# Reading substitutions in a minibinder against a C_GCAxxG_C_C family protein

The target is a bacterial protein of the C_GCAxxG_C_C family, or possibly one domain of it. The site is a largely helical surface flanked by loops, and the binder is a helical miniprotein of 92 residues.

Target sequence: MGRRQEVCGAITGGILVIGARYGSGGDGNRTATETTYARTNTLMDRFAEQHGSVICRQLLQGCNLTIADGQRHFMENDYMNRICVPCVRSVATILDDLIRQG

Starting binder: SKAELFEIIAAANLGQYMQMAPGNEEFAIKLAPMIYDKIADEMIEDVDDEEEDEAFERVMKMAKKKYSKKKLEKFAKAQKKEIAKRRARRRS

The two are predicted to dock like this:
Amino acid sequence: MGRRQEVCGAITGGILVIGARYGSGGDGNRTATETTYARTNTLMDRFAEQHGSVICRQLLQGCNLTIADGQRHFMENDYMNRICVPCVRSVATILDDLIRQG
Amino acid sequence: SKAELFEIIAAANLGQYMQMAPGNEEFAIKLAPMIYDKIADEMIEDVDDEEEDEAFERVMKMAKKKYSKKKLEKFAKAQKKEIAKRRARRRS
């Protein structure tokens, strides 16, 4: 939200879960790293299919939360309930399904 | 499973907070707990307090590898406060 090209924060949080579950980070396990990348790609692909983008500014209809006018627009249009909540729901639904598959 | 849903919801919520907070901390700290409460209520019918607490702690452990202690402390304080409020309402 501070940068125009940032991936949605809900996805970033979901990637934390993927990494923790499949062993990404600093351990160097190649198979776990490949699985982490595959699950991350699936999350982002499915999210983009549902929402049209993975980029925060695009999801918020161009709303710039770094300035007062953007915050007012966000609040006036109820983007918390109309955009942010559905984005979190989508990440949760997609990851719950992926985790069940292994 | 409920535990996995709590974990995922809490992590996604943390991610949204961390994205909003630079330059907008007051705004972000208000929104993140509200989003969490709405999604948890929607997706998890019967909240188990122990599962919620355990999931939150797992998310905080994951997040220590990525985010600064200062930002995490502020997020955790706000989120725990909102969870406690919800539990108090449910018990009264």
């Amino acid at each position: 939200m501070g940068r125009r090209q940032e991936v949605c924060g809900a996805i970033t949080g979901g990637i934390l879960v993927i990494g923790a579950r499949y062993g990404s980070g600093g351990d160097g396990n190649r198979t776990a790293t490949e699985t982490t990348y595959a699950r991350t790609n699936t999350l982002m692909d499915r999210f983009a299919e549902q929402h049209g983008s993975v980029i925060c500014r695009q999801l918020l209809q161009g709303c710039n939360l770094t300035i007062a006018d953007g915050q007012r627009h966000f609040m006036e249009n109820d983007y918390m309930n109309r955009i942010c909540v559905p984005c979190v729901r989508s990440v949760a639904t997609i990851l719950d399904d992926l985790i069940r598959q292994g | 499973s409920k535990a996995e849903l709590f974990e995922i919801i809490a992590a996604a919520n943390l991610g949204q907070y961390m994205q909003m907070a630079p330059g907008n901390e007051e705004f972000a700290i208000k929104l993140a707990p509200m989003i969490y409460d709405k999604i948890a209520d929607e997706m998890i019918e019967d909240v188990d307090d122990e599962e919620e607490d355990e999931a939150f702690e797992r998310v905080m452990k994951m997040a220590k590898k990525k985010y600064s202690k200062k930002k995490l402390e502020k997020f955790a304080k706000a989120q725990k406060k909102e969870i406690a409020k919800r539990r108090a309402r449910r018990r009264s």

All structures and outcomes here come from computer prediction, and nothing about binding has been measured. Every substitution is in the binder, and each variant is compared with the baseline, the best design up to that point.

## Q to M at position 16, G to A at position 23

Q: How does this pair change predicted binding to the target?

A: It boosts predicted binding, and both substitutions enter the baseline. In binder helix 1, M16 keeps the glutamine's contacts with target G9 and A10 and trades V88 for C84. A23 reaches target T66, where glycine had no steady partner. Better nonpolar packing or a steadier helix could be responsible, but neither substitution is tested alone.

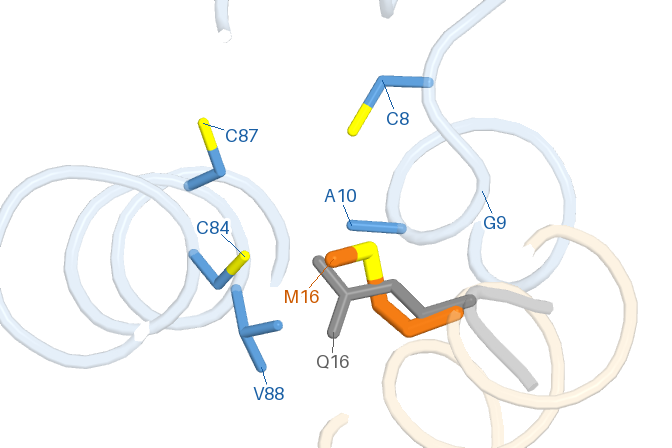
Q to M at position 16 near target G9, A10, C84 and V88, with the old side chain gray, the new one orange and target residues blue. These views use one predicted model apiece and draw its polar contacts as dashes; some don't hold up in repeat predictions, and the text doesn't count them.

## I to L at position 8, L to V at position 31

Q: Is this variant a predicted improvement over the baseline?

A: No, it is on par, and the baseline stays. Binder L8 retains target A92, L95 and I99 and adds V17 and D96. On helix 2, binder V31 still meets target F74 and M80. Both spots seem to accept a different hydrophobic shape.

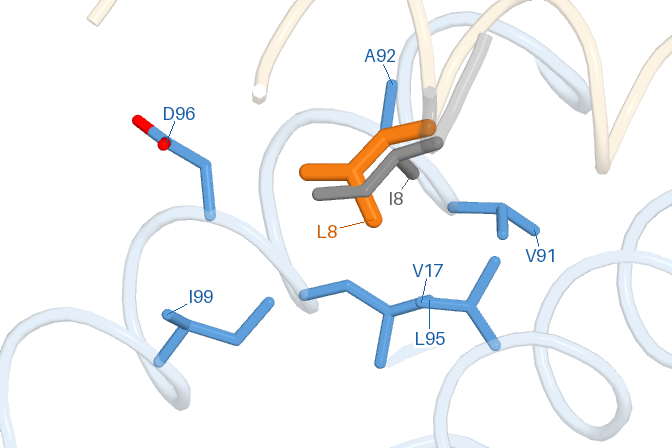
I to L at position 8 near target V17, A92, L95 and I99.

## A to L at position 11

Q: Does this substitution leave predicted affinity intact?

A: No, predicted affinity drops. Binder A11 only grazes target G13 and V17, whereas leucine presses against V17, and binder M62 loses target L16. There may be little room for a larger side chain where the helices approach each other.

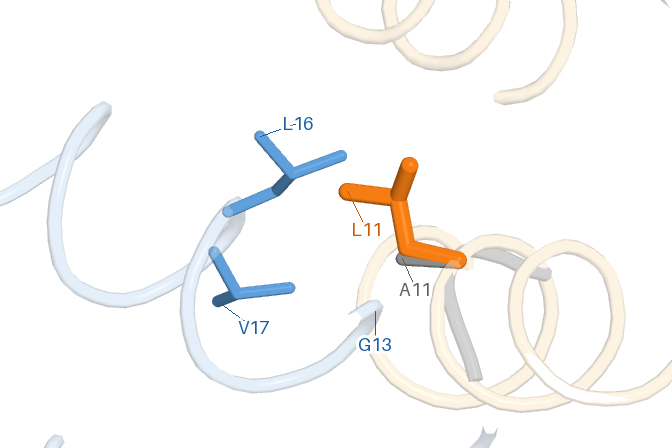
A to L at position 11 near target G13, L16 and V17.

## I to W at position 39

Q: Does tryptophan here raise, lower or preserve predicted binding?

A: It lowers predicted binding sharply. Like isoleucine, it rests on target V85, V88 and R89, but binder I35 loses target V88, binder E42 stops packing against target R89, and binder I8 loses target I99. The large ring probably props helix 2 away from the surface.

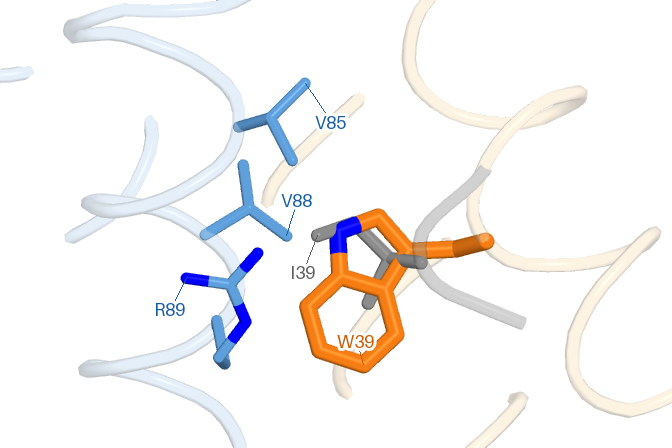
I to W at position 39 near target V85, V88 and R89.

## P to K at position 22

Q: Is predicted binding preserved, improved or reduced following this substitution?

A: Predicted binding improves, and K22 joins the baseline. Neither residue has a steady target partner here, so the effect may be indirect: proline lacks the backbone NH used in helical hydrogen bonds, and replacing it could relax the end of helix 1. Binder A12 gains target V91 and binder A23 gains target L65, though binder M16 loses target G9 and A10.

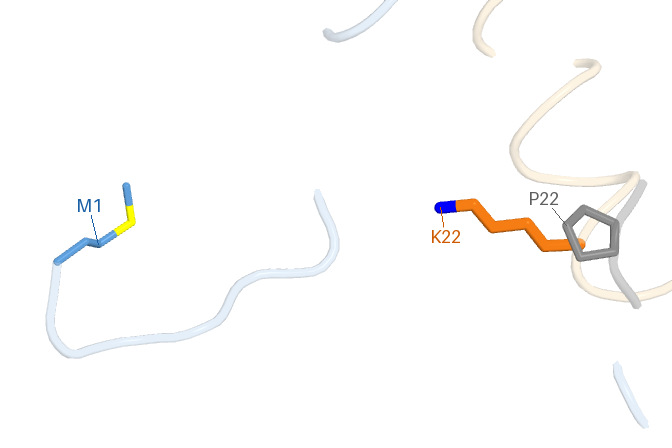
P to K at position 22, with target M1.

## L to I at position 31, K to A at position 71

Q: What do these substitutions do to predicted binding?

A: They leave it about as is, so neither is kept. Binder I31 adds target M75 to F74 and M80, while binder N24 loses its hydrogen bond to target Q71. Binder position 71, in helix 4, has no steady target contact either way. The aromatic and methionine patch again appears to accept another aliphatic side chain.

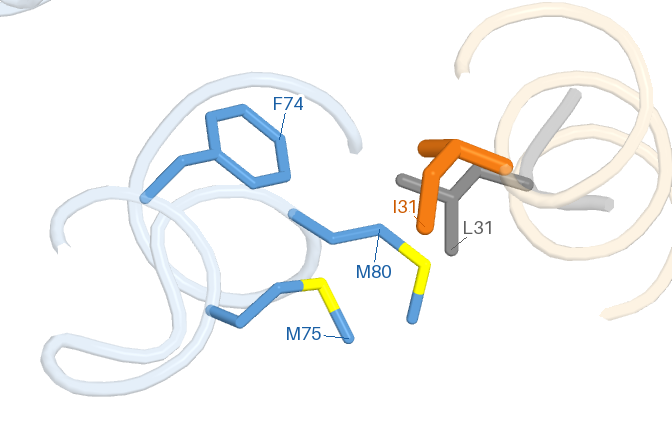
L to I at position 31 near target F74, M75 and M80.

## G to S at position 15, M to N at position 20, A to Q at position 23, I to T at position 35

Q: Is this variant expected to improve on the baseline?

A: No, it is a large predicted step backward. Binder T35 keeps target V85 but gives up M80 and V88, and binder Q23 loses target L65. Binder position 20 remains marginal. Binder S15 meets target G9 and T12 and hydrogen-bonds to the G13 backbone, where glycine hardly made contact. Polar groups on nonpolar surfaces and crowding at 15 are both plausible causes, and the variant cannot separate them.

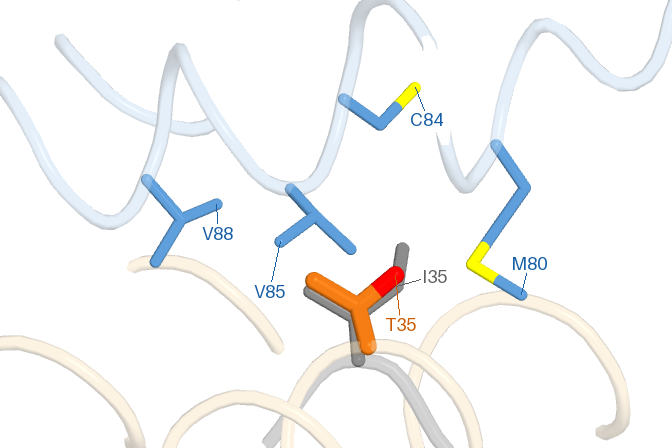
I to T at position 35 near target M80, C84, V85 and V88.

## I to M at position 8, I to K at position 39

Q: Does predicted affinity survive this pair intact?

A: No, it falls. Binder M8 keeps isoleucine's partners, target A92, L95, D96 and I99. Binder K39 loses target V85 and V88 and brings a positive charge close to target R89. Lost packing and repulsion make lysine the likelier cause, although it is not isolated.

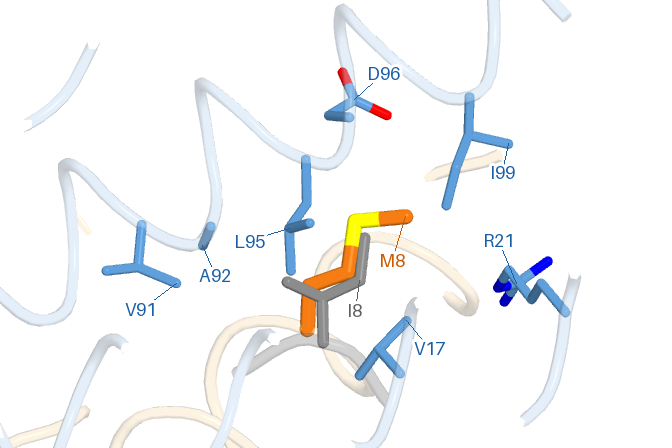
I to M at position 8 near target A92, L95, D96 and I99.

## I to Y at position 8, L to V at position 31

Q: Consider these together: do they raise, lower or preserve predicted binding?

A: They preserve it, and the baseline is unchanged. Binder Y8 holds the existing contacts and extends to target V17, while binder V31 stays on target F74 and M80. Position 8 apparently has room even for an aromatic ring, with no evident benefit.

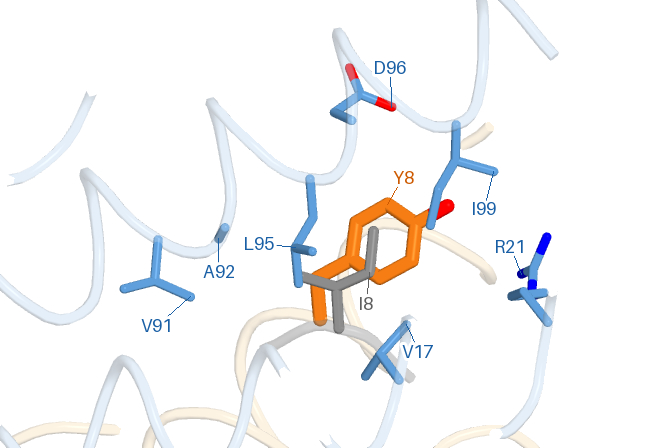
I to Y at position 8 near target V17, A92, L95 and I99.

## A to T at position 12, Q to K at position 19

Q: Is modelled binding preserved, improved or reduced by this pair?

A: It is reduced. Binder Q19 hydrogen-bonds to the backbone of target V7 and G9 and lies against C8, G9 and C56. Lysine keeps the V7 bond but loses the G9 bond and both cysteines. Binder T12 adds target V88 to A10 and V91. The missing amide, the extra bulk at 12, or both may be to blame.

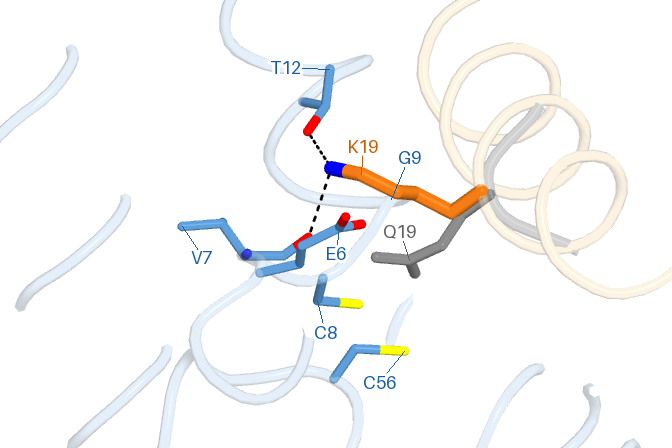
Q to K at position 19 near target V7, C8, G9 and C56.

## Q to L at position 19, M to F at position 34

Q: How do these substitutions affect predicted binding?

A: They erode it. Binder L19 sits against target E6, C8, G9 and C56, but its hydrocarbon side chain cannot hydrogen-bond to the backbone there. Binder F34 only brushes target M80, which the flexible methionine packed against. Either loss could matter.

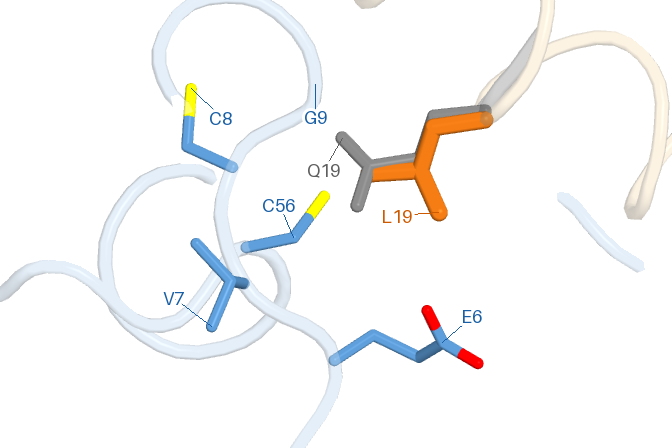
Q to L at position 19 near target E6, C8, G9 and C56.

## I to L at position 9

Q: Is this variant a predicted advance on the baseline?

A: No, it is a step backward. Binder I9 skims target A92, leucine skims V88 instead, and binder E42 stops packing against target R89. These small shifts do not clearly explain the result.

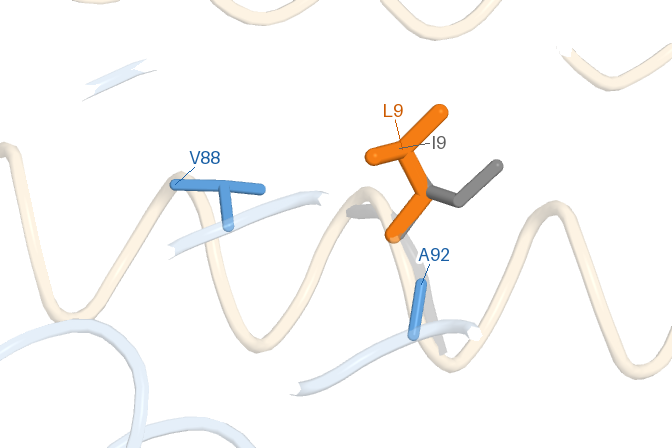
I to L at position 9 near target V88 and A92.

## L to I at position 5, I to M at position 9, A to L at position 23, A to E at position 63

Q: Does this set leave computed affinity intact?

A: No, computed affinity drops. Binder I5 stays on target D96, binder L23 stays on target L65 and T66, and binder M9 remains peripheral. In helix 3, binder E63 brings a charge against the nonpolar target L16, which alanine hardly reached. Binder I8 also loses target D96 and I99. No single substitution can be blamed.

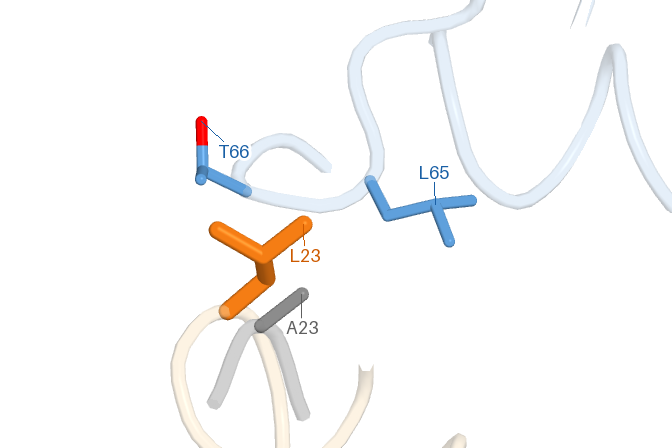
A to L at position 23 near target L65 and T66.

## Q to H at position 19

Q: Does histidine here raise, lower or preserve predicted binding?

A: It lowers it. Binder H19 hydrogen-bonds to target E6 and still touches G9 and C56, but the backbone bonds to V7 and G9 disappear. This lone substitution suggests that polarity is not enough: the reach and geometry of glutamine's amide seem to matter.

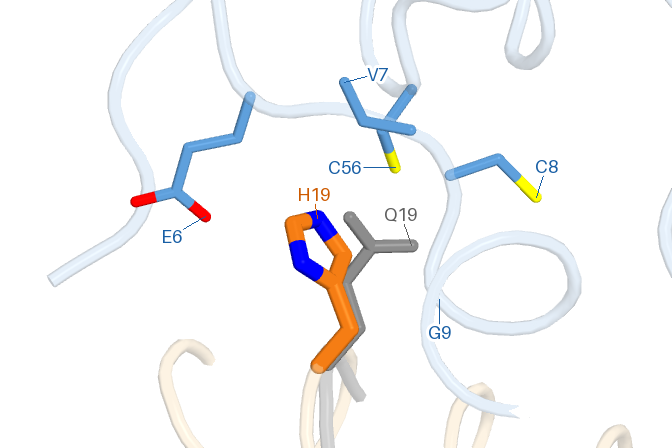
Q to H at position 19 near target E6, V7, G9 and C56.

## A to M at position 11, M to N at position 34

Q: Is predicted binding preserved, improved or reduced in this variant?

A: It is reduced. Binder M11 spreads over target G13, L16 and V17, while the shorter, polar binder N34 scarcely reaches target M80. The result fits the crowding inferred for leucine at 11, though weaker packing at 34 may contribute.

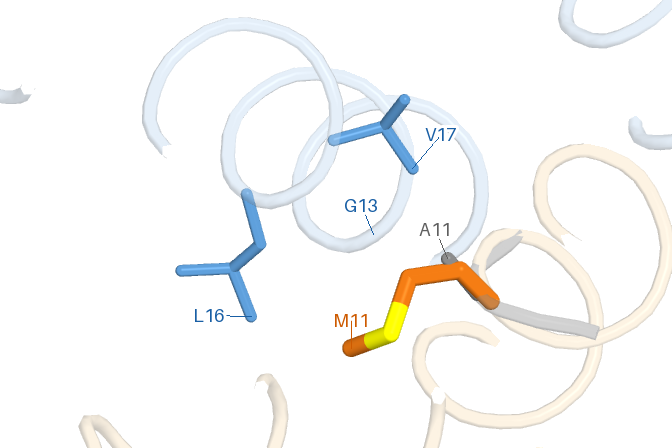
A to M at position 11 near target G13, L16 and V17.

## A to F at position 12

Q: How does this change predicted binding?

A: It erodes it severely. Binder A12 nestles against target A10 and V91, while phenylalanine keeps A10 and trades V91 for V88. Binder Q19 loses target C56, and binder I35 loses target V85. A ring in this tight spot probably unseats both helices.

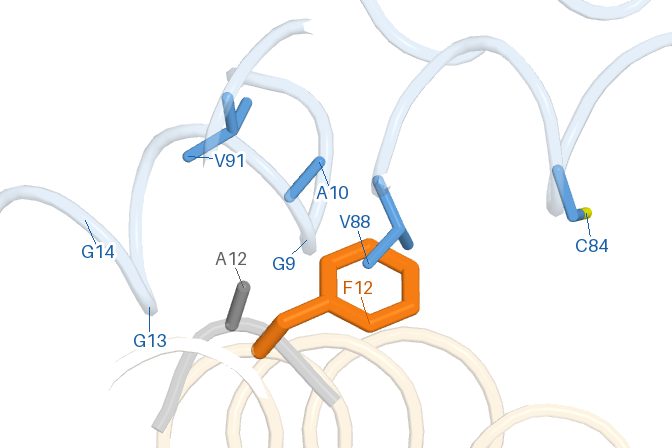
A to F at position 12 near target A10, V88 and V91.

## E to T at position 4, N to D at position 24, I to V at position 39, M to L at position 62

Q: Is this variant a predicted improvement over the baseline?

A: Yes, and all four substitutions carry forward. Binder V39 retains target V85, V88 and R89, while binder I35 gains target C84 and binder K38 gains target M80 and N81. The smaller valine may let helix 2 settle closer. Binder D24 maintains the hydrogen bond to target Q71, binder T4 gives up the salt bridge to target R21, and binder L62 keeps target A20 but loses V17. The credit belongs to the set.

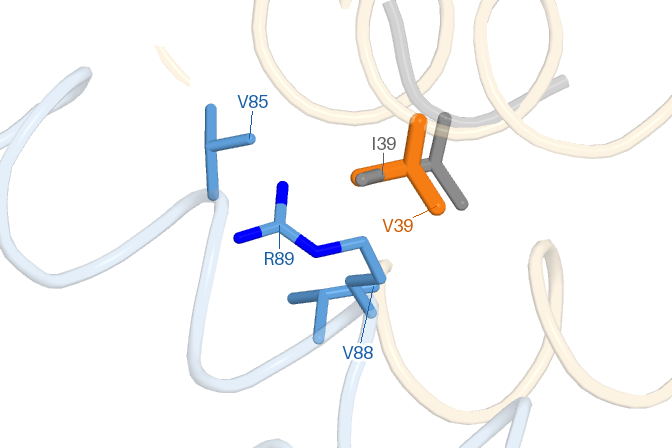
I to V at position 39 near target V85, V88 and R89.

## A to Q at position 12

Q: Does this substitution leave predicted affinity intact?

A: No, predicted affinity declines. Binder Q12 adds target V88 and A92 and hydrogen-bonds to the V88 backbone. However, binder I35 loses target V85 and V88, and binder V39 loses target R89. As with phenylalanine, the larger side chain seems to make its contacts at the expense of helix 2.

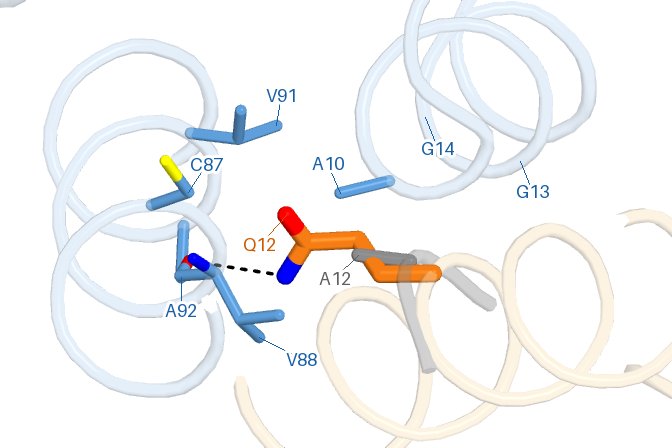
A to Q at position 12 near target A10, V88, V91 and A92.

## L to A at position 5

Q: Does alanine here raise, lower or preserve predicted binding?

A: It preserves it, so the baseline keeps leucine. Alanine no longer reaches target D96, and binder M43 loses target T93. Leucine lying against a charged aspartate apparently contributes little.

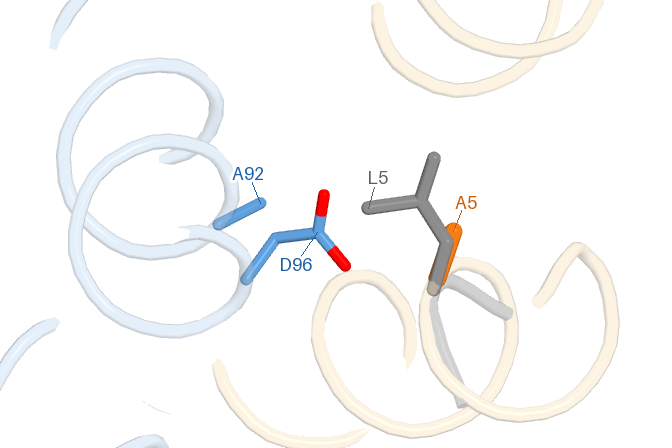
L to A at position 5 near target A92 and D96.

## The overall best design

The best design carries T4, M16, K22, A23, D24, V39 and L62. It is predicted to bind far better than the start, and its interface is modelled with confidence. In this final model, binder K22 also forms a salt bridge with target E6.

Final binder: SKATLFEIIAAANLGMYMQMAKADEEFAIKLAPMIYDKVADEMIEDVDDEEEDEAFERVMKLAKKKYSKKKLEKFAKAQKKEIAKRRARRRS

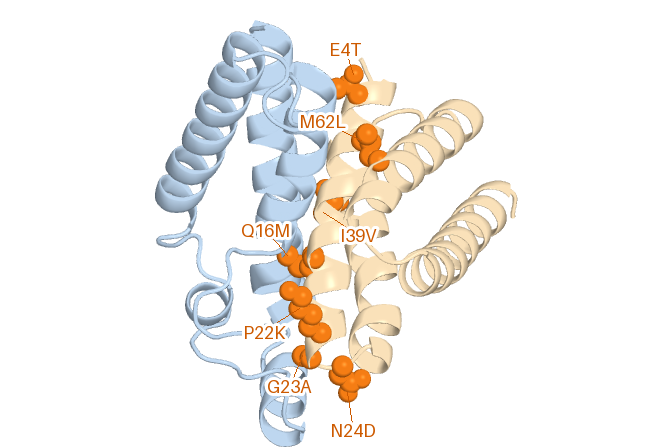
The whole final complex, with the target pale blue, the binder pale orange and side chains that differ from the start as orange spheres.

## What the predictions favor for this target

Binder helices 1 and 2 carry most of the interface. On helix 1, the predictions favor a hydrophobic residue at 8 against target A92, L95 and I99, with latitude in shape. They favor alanine at 11 and 12, and glutamine at 19 to bond with the backbone of target V7 and G9. Lysine is preferred to proline at 22, and isoleucine to leucine at 9. Methionine at 16 and alanine at 23 are supported as a pair.

On helix 2, the favored face is nonpolar. Binder F27 and an aliphatic residue at 31 cover target F74, while binder M34 and I35 cover target M80. A compact, branched side chain at 39 suits target V85 and V88, and binder E42 pairs with target R89.

The predictions argue against bulk at 11, 12 or 39 and against replacing the amide at 19. More tentatively, they disfavor positive charge near target R89 and short polar side chains at binder positions 34 and 35. An added contact is of little use here if it displaces its neighbors.